# A small binder on the strand, helix and loops of a pterin synthase family protein

The surface covered here is a mixed one: an exposed strand edge ending in a tryptophan and an arginine, a neighboring helix with greasy and charged positions, and loops carrying histidines, a lysine and a glutamate. It belongs to an archaeal protein of the 6-pyruvoyl tetrahydropterin synthase family. The binder is a 77-residue minibinder. All structures and binding effects described below are computed estimates, and only experiments could confirm them.

Target sequence: MEGIDPVRTVEIDGWKLGIRFSSSHLLAHHNKCSRLHGHTYVVKLKVKGGLNDQWMVVDFGELKETLREIISEMDHRLLLPGKSTTMKIELGVDYVEVENEGRFYRIPKEDVLILPVEATTAESLSAYILKRLLQRYPALMDMVEVALGLDEGWGQGAWSVWRGGQ

Starting binder sequence: NEVRPGDQPVFETTFFAPEDDPNIEAYIDDLLEFVEEYARKRGKEPFAVLDEDPDVPPDEDGNDFYVLRIYLRPRKQ

This is the structural model for those sequences.
Amino acid sequence: MEGIDPVRTVEIDGWKLGIRFSSSHLLAHHNKCSRLHGHTYVVKLKVKGGLNDQWMVVDFGELKETLREIISEMDHRLLLPGKSTTMKIELGVDYVEVENEGRFYRIPKEDVLILPVEATTAESLSAYILKRLLQRYPALMDMVEVALGLDEGWGQGAWSVWRGGQ
Amino acid sequence: NEVRPGDQPVFETTFFAPEDDPNIEAYIDDLLEFVEEYARKRGKEPFAVLDEDPDVPPDEDGNDFYVLRIYLRPRKQ
């Protein structure tokens, strides 16, 4: 008759810790959001699991470093959905050309990040970042819950959730 | 495929999309592929459940709100 090991929730609040990035994007099938525009995105993370031998759910330093590495690839970039069926994206030698909803853009190649996503909504980006986090930090896959929130402004955002141990 | 009481998804996410958006199936397939190795190590296979939540109003472009959940089930032999 053993009790269940205690489960704790720890969190990282990117608003307080400066775990954020600034990117531009455009969305298909949107009124205003089909125009090129930008956000400062802020990452929030909750990790629920048991305590390890050092009495931690997870090492905060490692977790923060991993998050910063992932988002640094996105920071100050035009984010494009490489799996979009409606946005036309063409790679040139030194530029990327984009056609979306009748608008055409030509952007220096180094200013663009093409993501393996269908859209660059906060919802899709939260799922993308969570998948990248789990790939880079596989121990998180065994946690009771890993919830990644991505805010695109004060009070507005989306969440994606992983639940391990199944 | 059947979700039983108490089952929890291994992956859960939400999104707005237009009705009959062909990207939804591709997105589901990508998530199933991502979960596949994790599921295989546990003798399981992933399956997706897509629900529309009508209590969340459509966005300003009329897109509906979906909840996508990936569950695991035992592999059949």

In the starting model, the binder's first strand pairs with the target strand S160 to R163. Binder V10 and E12 form backbone hydrogen bonds there, and E12 also forms a salt bridge with R163. The binder's first helix lies over the target helix, with F34 against K131, L134 and Q135, and Y38 against M141 and W162. At the edges, binder D30 pairs with target K83, and binder D61 reaches H30 and N31.

## The paired strands and the facing helices

The first candidate combines P9I, E12A and Y27F. Taken together, these edits appear to disfavor binding in the predictions, so the current lead remains the starting design. P9, in a loop, gives up its backbone hydrogen bond to target Q166, and I9 only grazes R163. A12 keeps the backbone pairing with V161 but has no charge to offer R163, while F27 still packs on E118 and adds A127. Losing the E12 salt bridge may contribute, but the three edits cannot be separated.

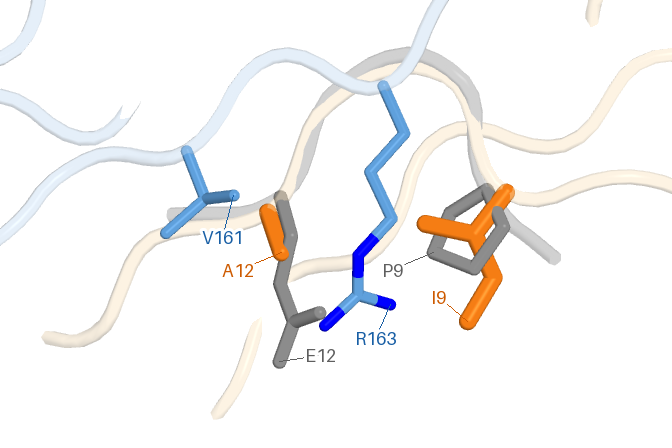
Close-up of P9I and E12A beside target residues V161 and R163, with the old side chains gray, the new ones orange and the target blue. In every panel, a dashed line is a polar contact in that particular model; the text follows the consensus of the predictions, so the two can differ.

Binding is next evaluated for F15N, on the binder's first strand, which is predicted to hurt binding. The edit is not kept. Both F15 and N15 make only slight contact with target E123, so the direct contacts do not explain the result. Elsewhere, F11 loses its packing on K131 and D61 its hydrogen bond to H30, which may be part of the cost.

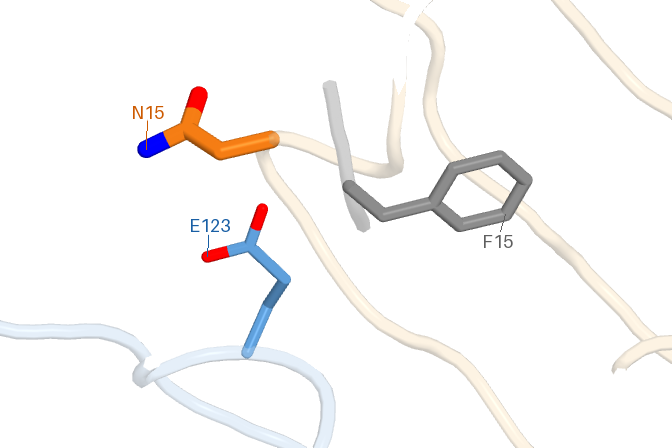
Close-up of F15N near target residue E123.

It is L31N, on the binder's first helix, that is evaluated next, and the resulting binder is predicted to be tighter than the current lead. It becomes the new lead. L31 packs on target K131, whereas N31 hydrogen-bonds to it. A polar side chain probably suits a charged lysine better than a greasy one does, and the gain comes even though F11 loses packing on A127 and K131.

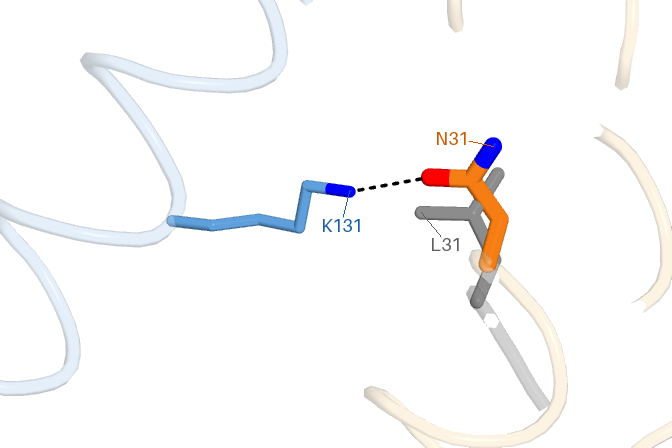
Close-up of L31N at target residue K131.

## Around W162 and E123

V35Q, one helical turn further along, is strongly unfavorable for binding in the predictions, and the lead stands. V35 touches target W162 only lightly, while Q35 packs on it, so more contact does not mean a better score here. A polar amide is probably a poor match for the aromatic ring. Binder R42 also loses a hydrogen bond to the backbone of Q166.

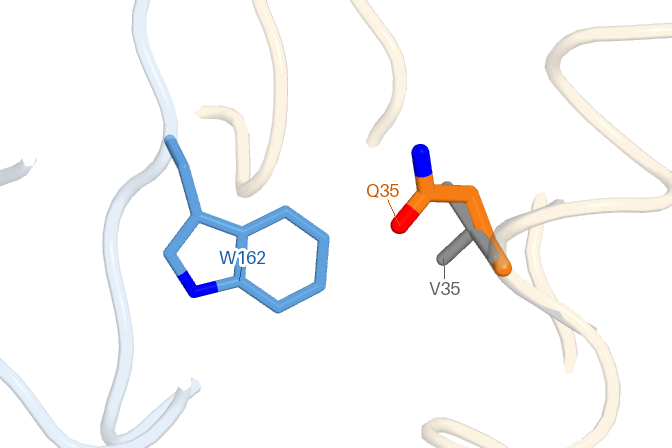
Close-up of V35Q against target residue W162.

When F16W is introduced into the current lead, predicted binding to the target is improved, and W16 is carried forward. F16, on the first strand, barely reaches target E123. W16 both packs on E123 and hydrogen-bonds to it. The likely advantage is that the larger indole combines an aromatic surface with a polar group, which phenylalanine lacks.

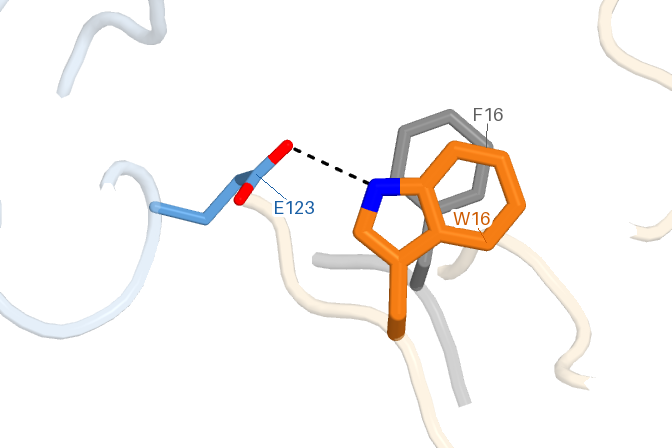
Close-up of F16W at target residue E123.

Taken on its own, Y38F appears to be binding-neutral in the predictions, and the lead keeps Y38. The tyrosine packs on target M141 and W162 and hydrogen-bonds to the backbone of G165. F38 keeps the packing, adds G164 and loses the hydrogen bond. The extra packing may offset the missing hydroxyl.

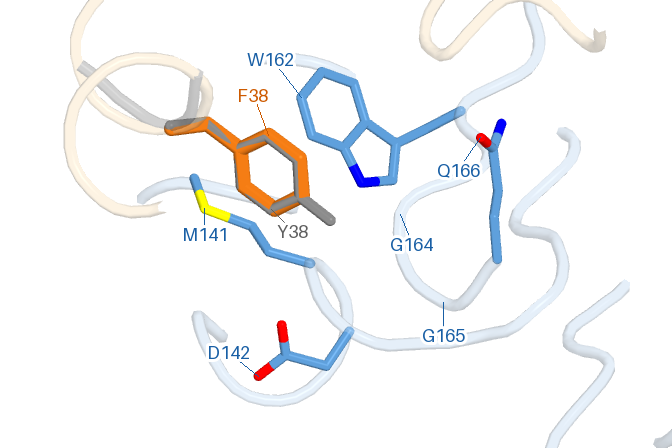
Close-up of Y38F among target residues M141, D142, W162, G164, G165 and Q166.

## From the strand center to the K83 edge

Binding is evaluated for F11I, E12I and Y27Q together, which are predicted to hurt binding badly. None is kept. I11 still packs on target W162, and I12 keeps the backbone pairing with V161 but loses the salt bridge with R163. Q27 still packs on E118 and gains a hydrogen bond to it. P9 also loses its contacts with R163. Replacing a charged residue opposite R163 with a greasy one is a plausible cost, though the combination hides each edit's share.

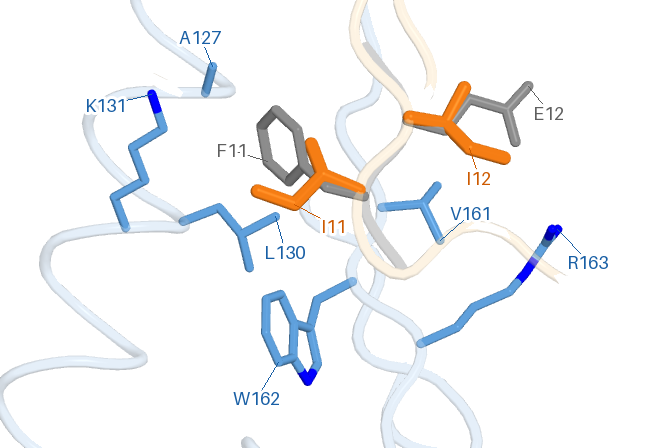
Close-up of F11I and E12I among target residues A127, L130, K131, V161, W162 and R163.

It is E45T, on the binder's second strand, that is evaluated next, and the resulting binder is predicted to be about as tight as the current lead, which is unchanged. Neither E45 nor T45 makes a steady contact with the target, so a small effect is unsurprising.

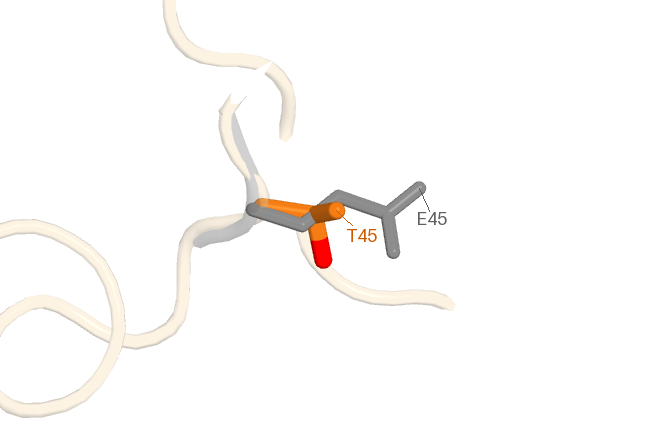
Close-up of E45T, with no target residue near enough to be drawn.

D30R is neutral for binding in the predictions, and D30 stays in the lead. The aspartate forms a salt bridge with target K83 but sits near the like-charged E118. R30 reverses this, pairing with E118 while sitting near K83 and K131. Each charge seems to find one partner and one repulsion, which would fit the even result.

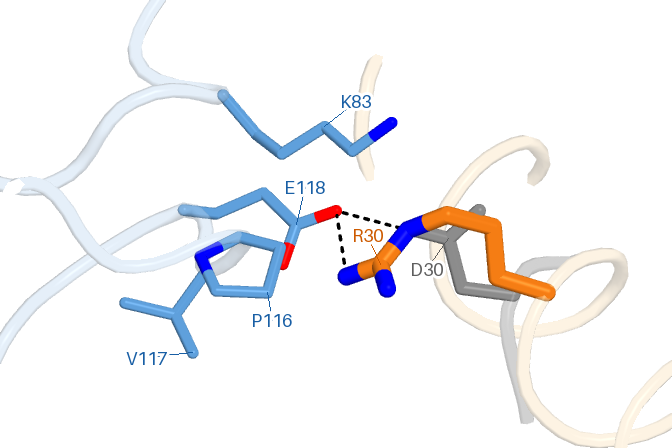
Close-up of D30R near target residues K83, P116, V117 and E118.

When Y27Q, F34Q and K44S are introduced into the current lead, predicted binding to the target is greatly weakened, and the lead does not change. Y27 packs on target E118, and F34 on K131, L134, Q135 and W162, while K44 only brushes Q166. The model does not place the three new side chains reliably, so their contacts cannot be read. Removing two aromatic residues from the helix is a plausible cause, but the edits are not tested separately here.

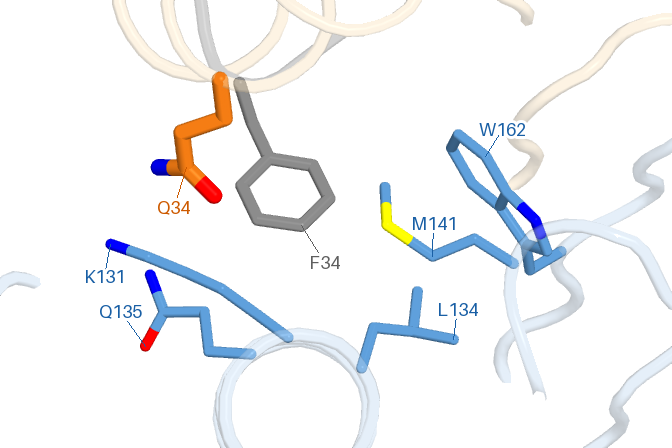
Close-up of F34Q among target residues K131, L134, Q135, M141 and W162.

## Strand 1 against the target helix, and the helix beneath W162

Taken together, T14S, F15I and Y38F appear to favor binding in the predictions, and all three enter the new lead. S14 and I15 make only slight contacts with the target, as T14 and F15 do. F38 again trades the hydrogen bond to the G165 backbone for packing on G164. Elsewhere, F11 gains packing on L130 and K131, which may help. Y38F is neutral when tried alone, but that does not show which edit, or which pairing, brings the gain.

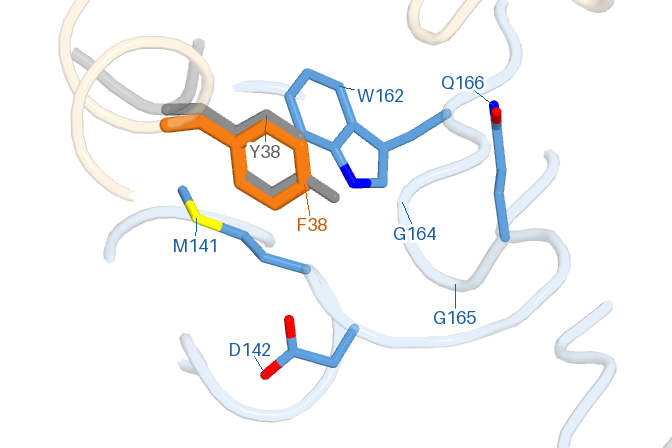
Close-up of Y38F among target residues M141, D142, W162, G164, G165 and Q166.

Binding is evaluated for T13W, which is predicted to hurt binding badly, so T13 stays. The threonine hydrogen-bonds to target S160. W13 loses that bond and packs on A127 and S160 instead. The indole is probably too bulky for a place that a small polar side chain fills well.

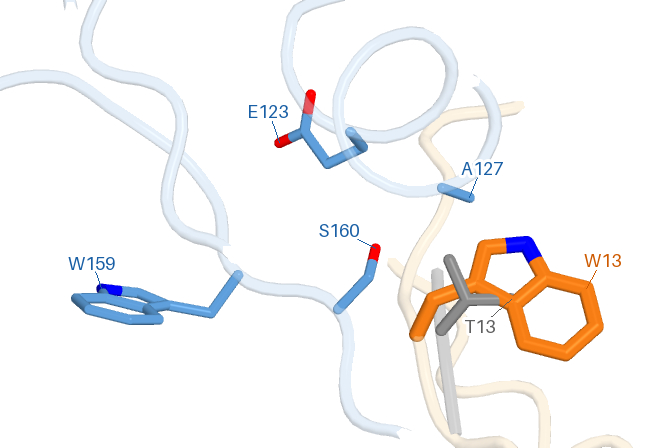
Close-up of T13W among target residues E123, A127, W159 and S160.

It is F34T that is evaluated next, and the resulting binder is predicted to be a far looser binder of the target than the current lead, which is retained. F34 packs on target K131, L134, Q135 and W162, while T34 keeps only K131. The small side chain probably leaves much of this greasy patch uncovered.

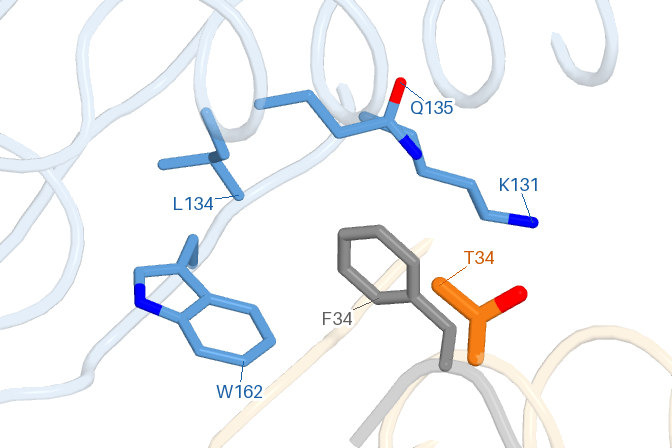
Close-up of F34T among target residues K131, L134, Q135 and W162.

V10I, I15M and V35M, taken together, are strongly unfavorable for binding in the predictions, and the lead is unchanged. I10 keeps its backbone pairing with R163 and its packing on W162, M35 still packs on W162, and M15 touches E123 only slightly. The direct contacts therefore do not explain the size of the loss. Elsewhere, W16 loses its packing on E123, and F11 its packing on L130 and K131.

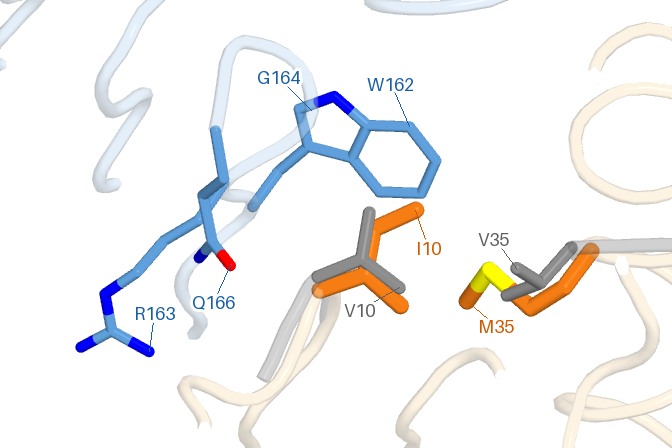
Close-up of V10I and V35M among target residues W162, R163, G164 and Q166.

## The loops and the E118 edge

When P9K is introduced into the current lead, predicted binding to the target is weakened, and P9 remains. The proline's backbone hydrogen-bonds to target R163. K9 loses that bond and places a positive charge near the arginine's own, which is probably unfavorable.

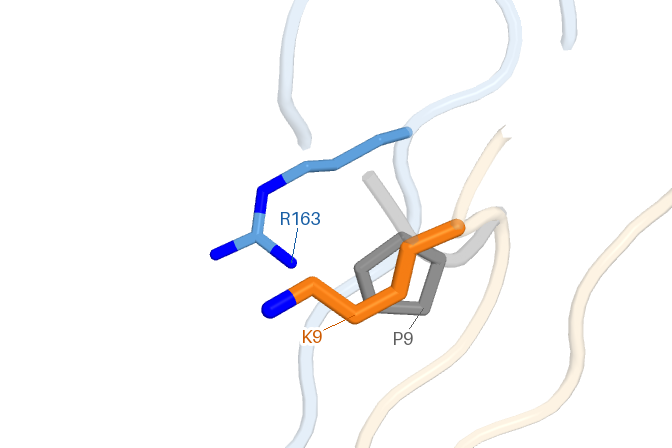
Close-up of P9K at target residue R163.

Taken on its own, D61N appears to be binding-neutral in the predictions, and the lead keeps D61. Both side chains hydrogen-bond to target H30. D61 also bonds to the backbone of N31, N61 to that of H29. The similar polar contacts suggest that a negative charge is not essential here.

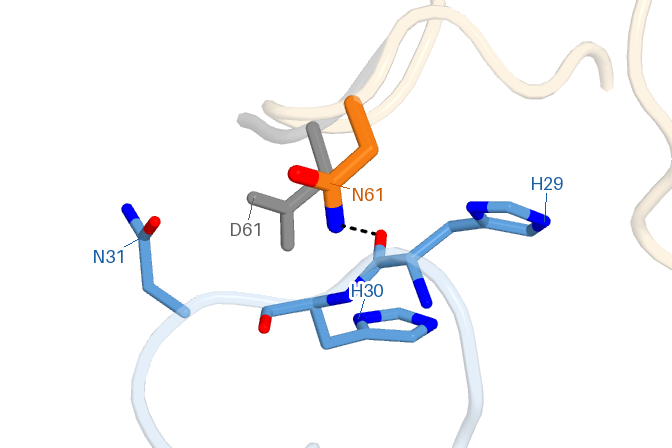
Close-up of D61N among target residues H29, H30 and N31.

Binding is evaluated for Y27L, which is predicted to hurt binding, and Y27 stays. Both side chains pack on target E118, but leucine has neither the aromatic ring nor the hydroxyl, and that may matter beside a glutamate. F11 also loses its packing on L130 and K131.

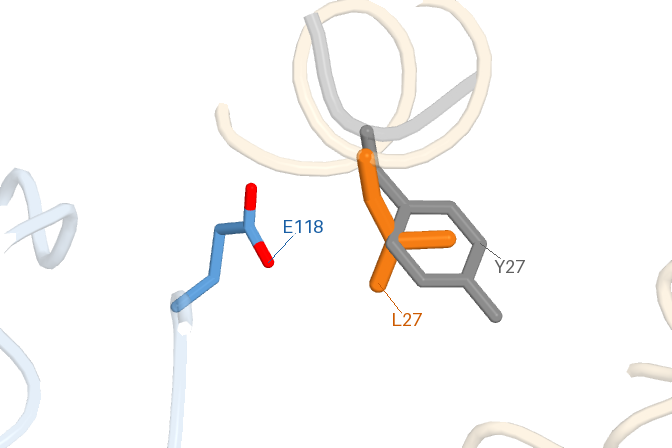
Close-up of Y27L at target residue E118.

It is D59E that is evaluated next, and the resulting binder is predicted to be about as tight as the current lead, which stands. D59 and E59 carry the same charge and both touch target H30 only lightly. N63 loses a hydrogen bond to the backbone of H29, with no clear predicted cost.

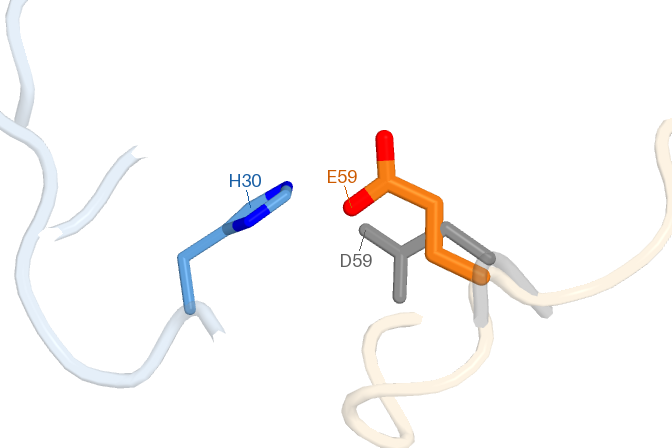
Close-up of D59E near target residue H30.

## What this surface wants from a binder

The best design of the run is the lead carrying L31N, F16W, T14S, F15I and Y38F. It is predicted to bind far better than the starting design.

Final binder sequence: NEVRPGDQPVFETSIWAPEDDPNIEAYIDDNLEFVEEFARKRGKEPFAVLDEDPDVPPDEDGNDFYVLRIYLRPRKQ

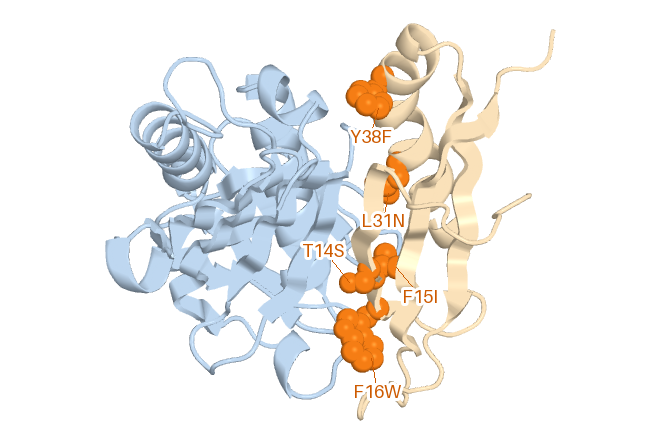
The whole final complex, target pale blue and binder pale orange, with the side chains that differ from the start as orange spheres.

The predictions favor keeping a large aromatic residue at binder position 34, over target K131, L134, Q135 and W162: threonine alone is very costly there, and glutamine fails in company. At position 27, beside E118, they favor tyrosine. Leucine is worse by itself, and phenylalanine and glutamine appear only in losing combinations. Position 38 tolerates either tyrosine or phenylalanine against M141 and W162.

Facing W162, position 35 favors valine. Glutamine is strongly disfavored, and methionine is unresolved because it is tried only with other edits. On the strand, position 13 wants a small polar residue near S160, not a tryptophan. E12 is best kept opposite R163, although its replacements are never tested alone. P9 is also worth keeping: lysine hurts there, and isoleucine does so in company.

Two single edits show what can be gained. A polar asparagine at position 31 suits K131, and a tryptophan at position 16 suits E123. At position 15, asparagine is disfavored, while isoleucine belongs to a favorable combination whose credit cannot be divided.

The edges are more forgiving. Position 30 accepts either charge between K83 and E118, position 61 accepts aspartate or asparagine near the histidine loop, and the changes tried at 45 and 59 matter little. The main things to avoid are shrinking the helix aromatics, putting a polar amide against W162, crowding S160 and adding positive charge beside R163.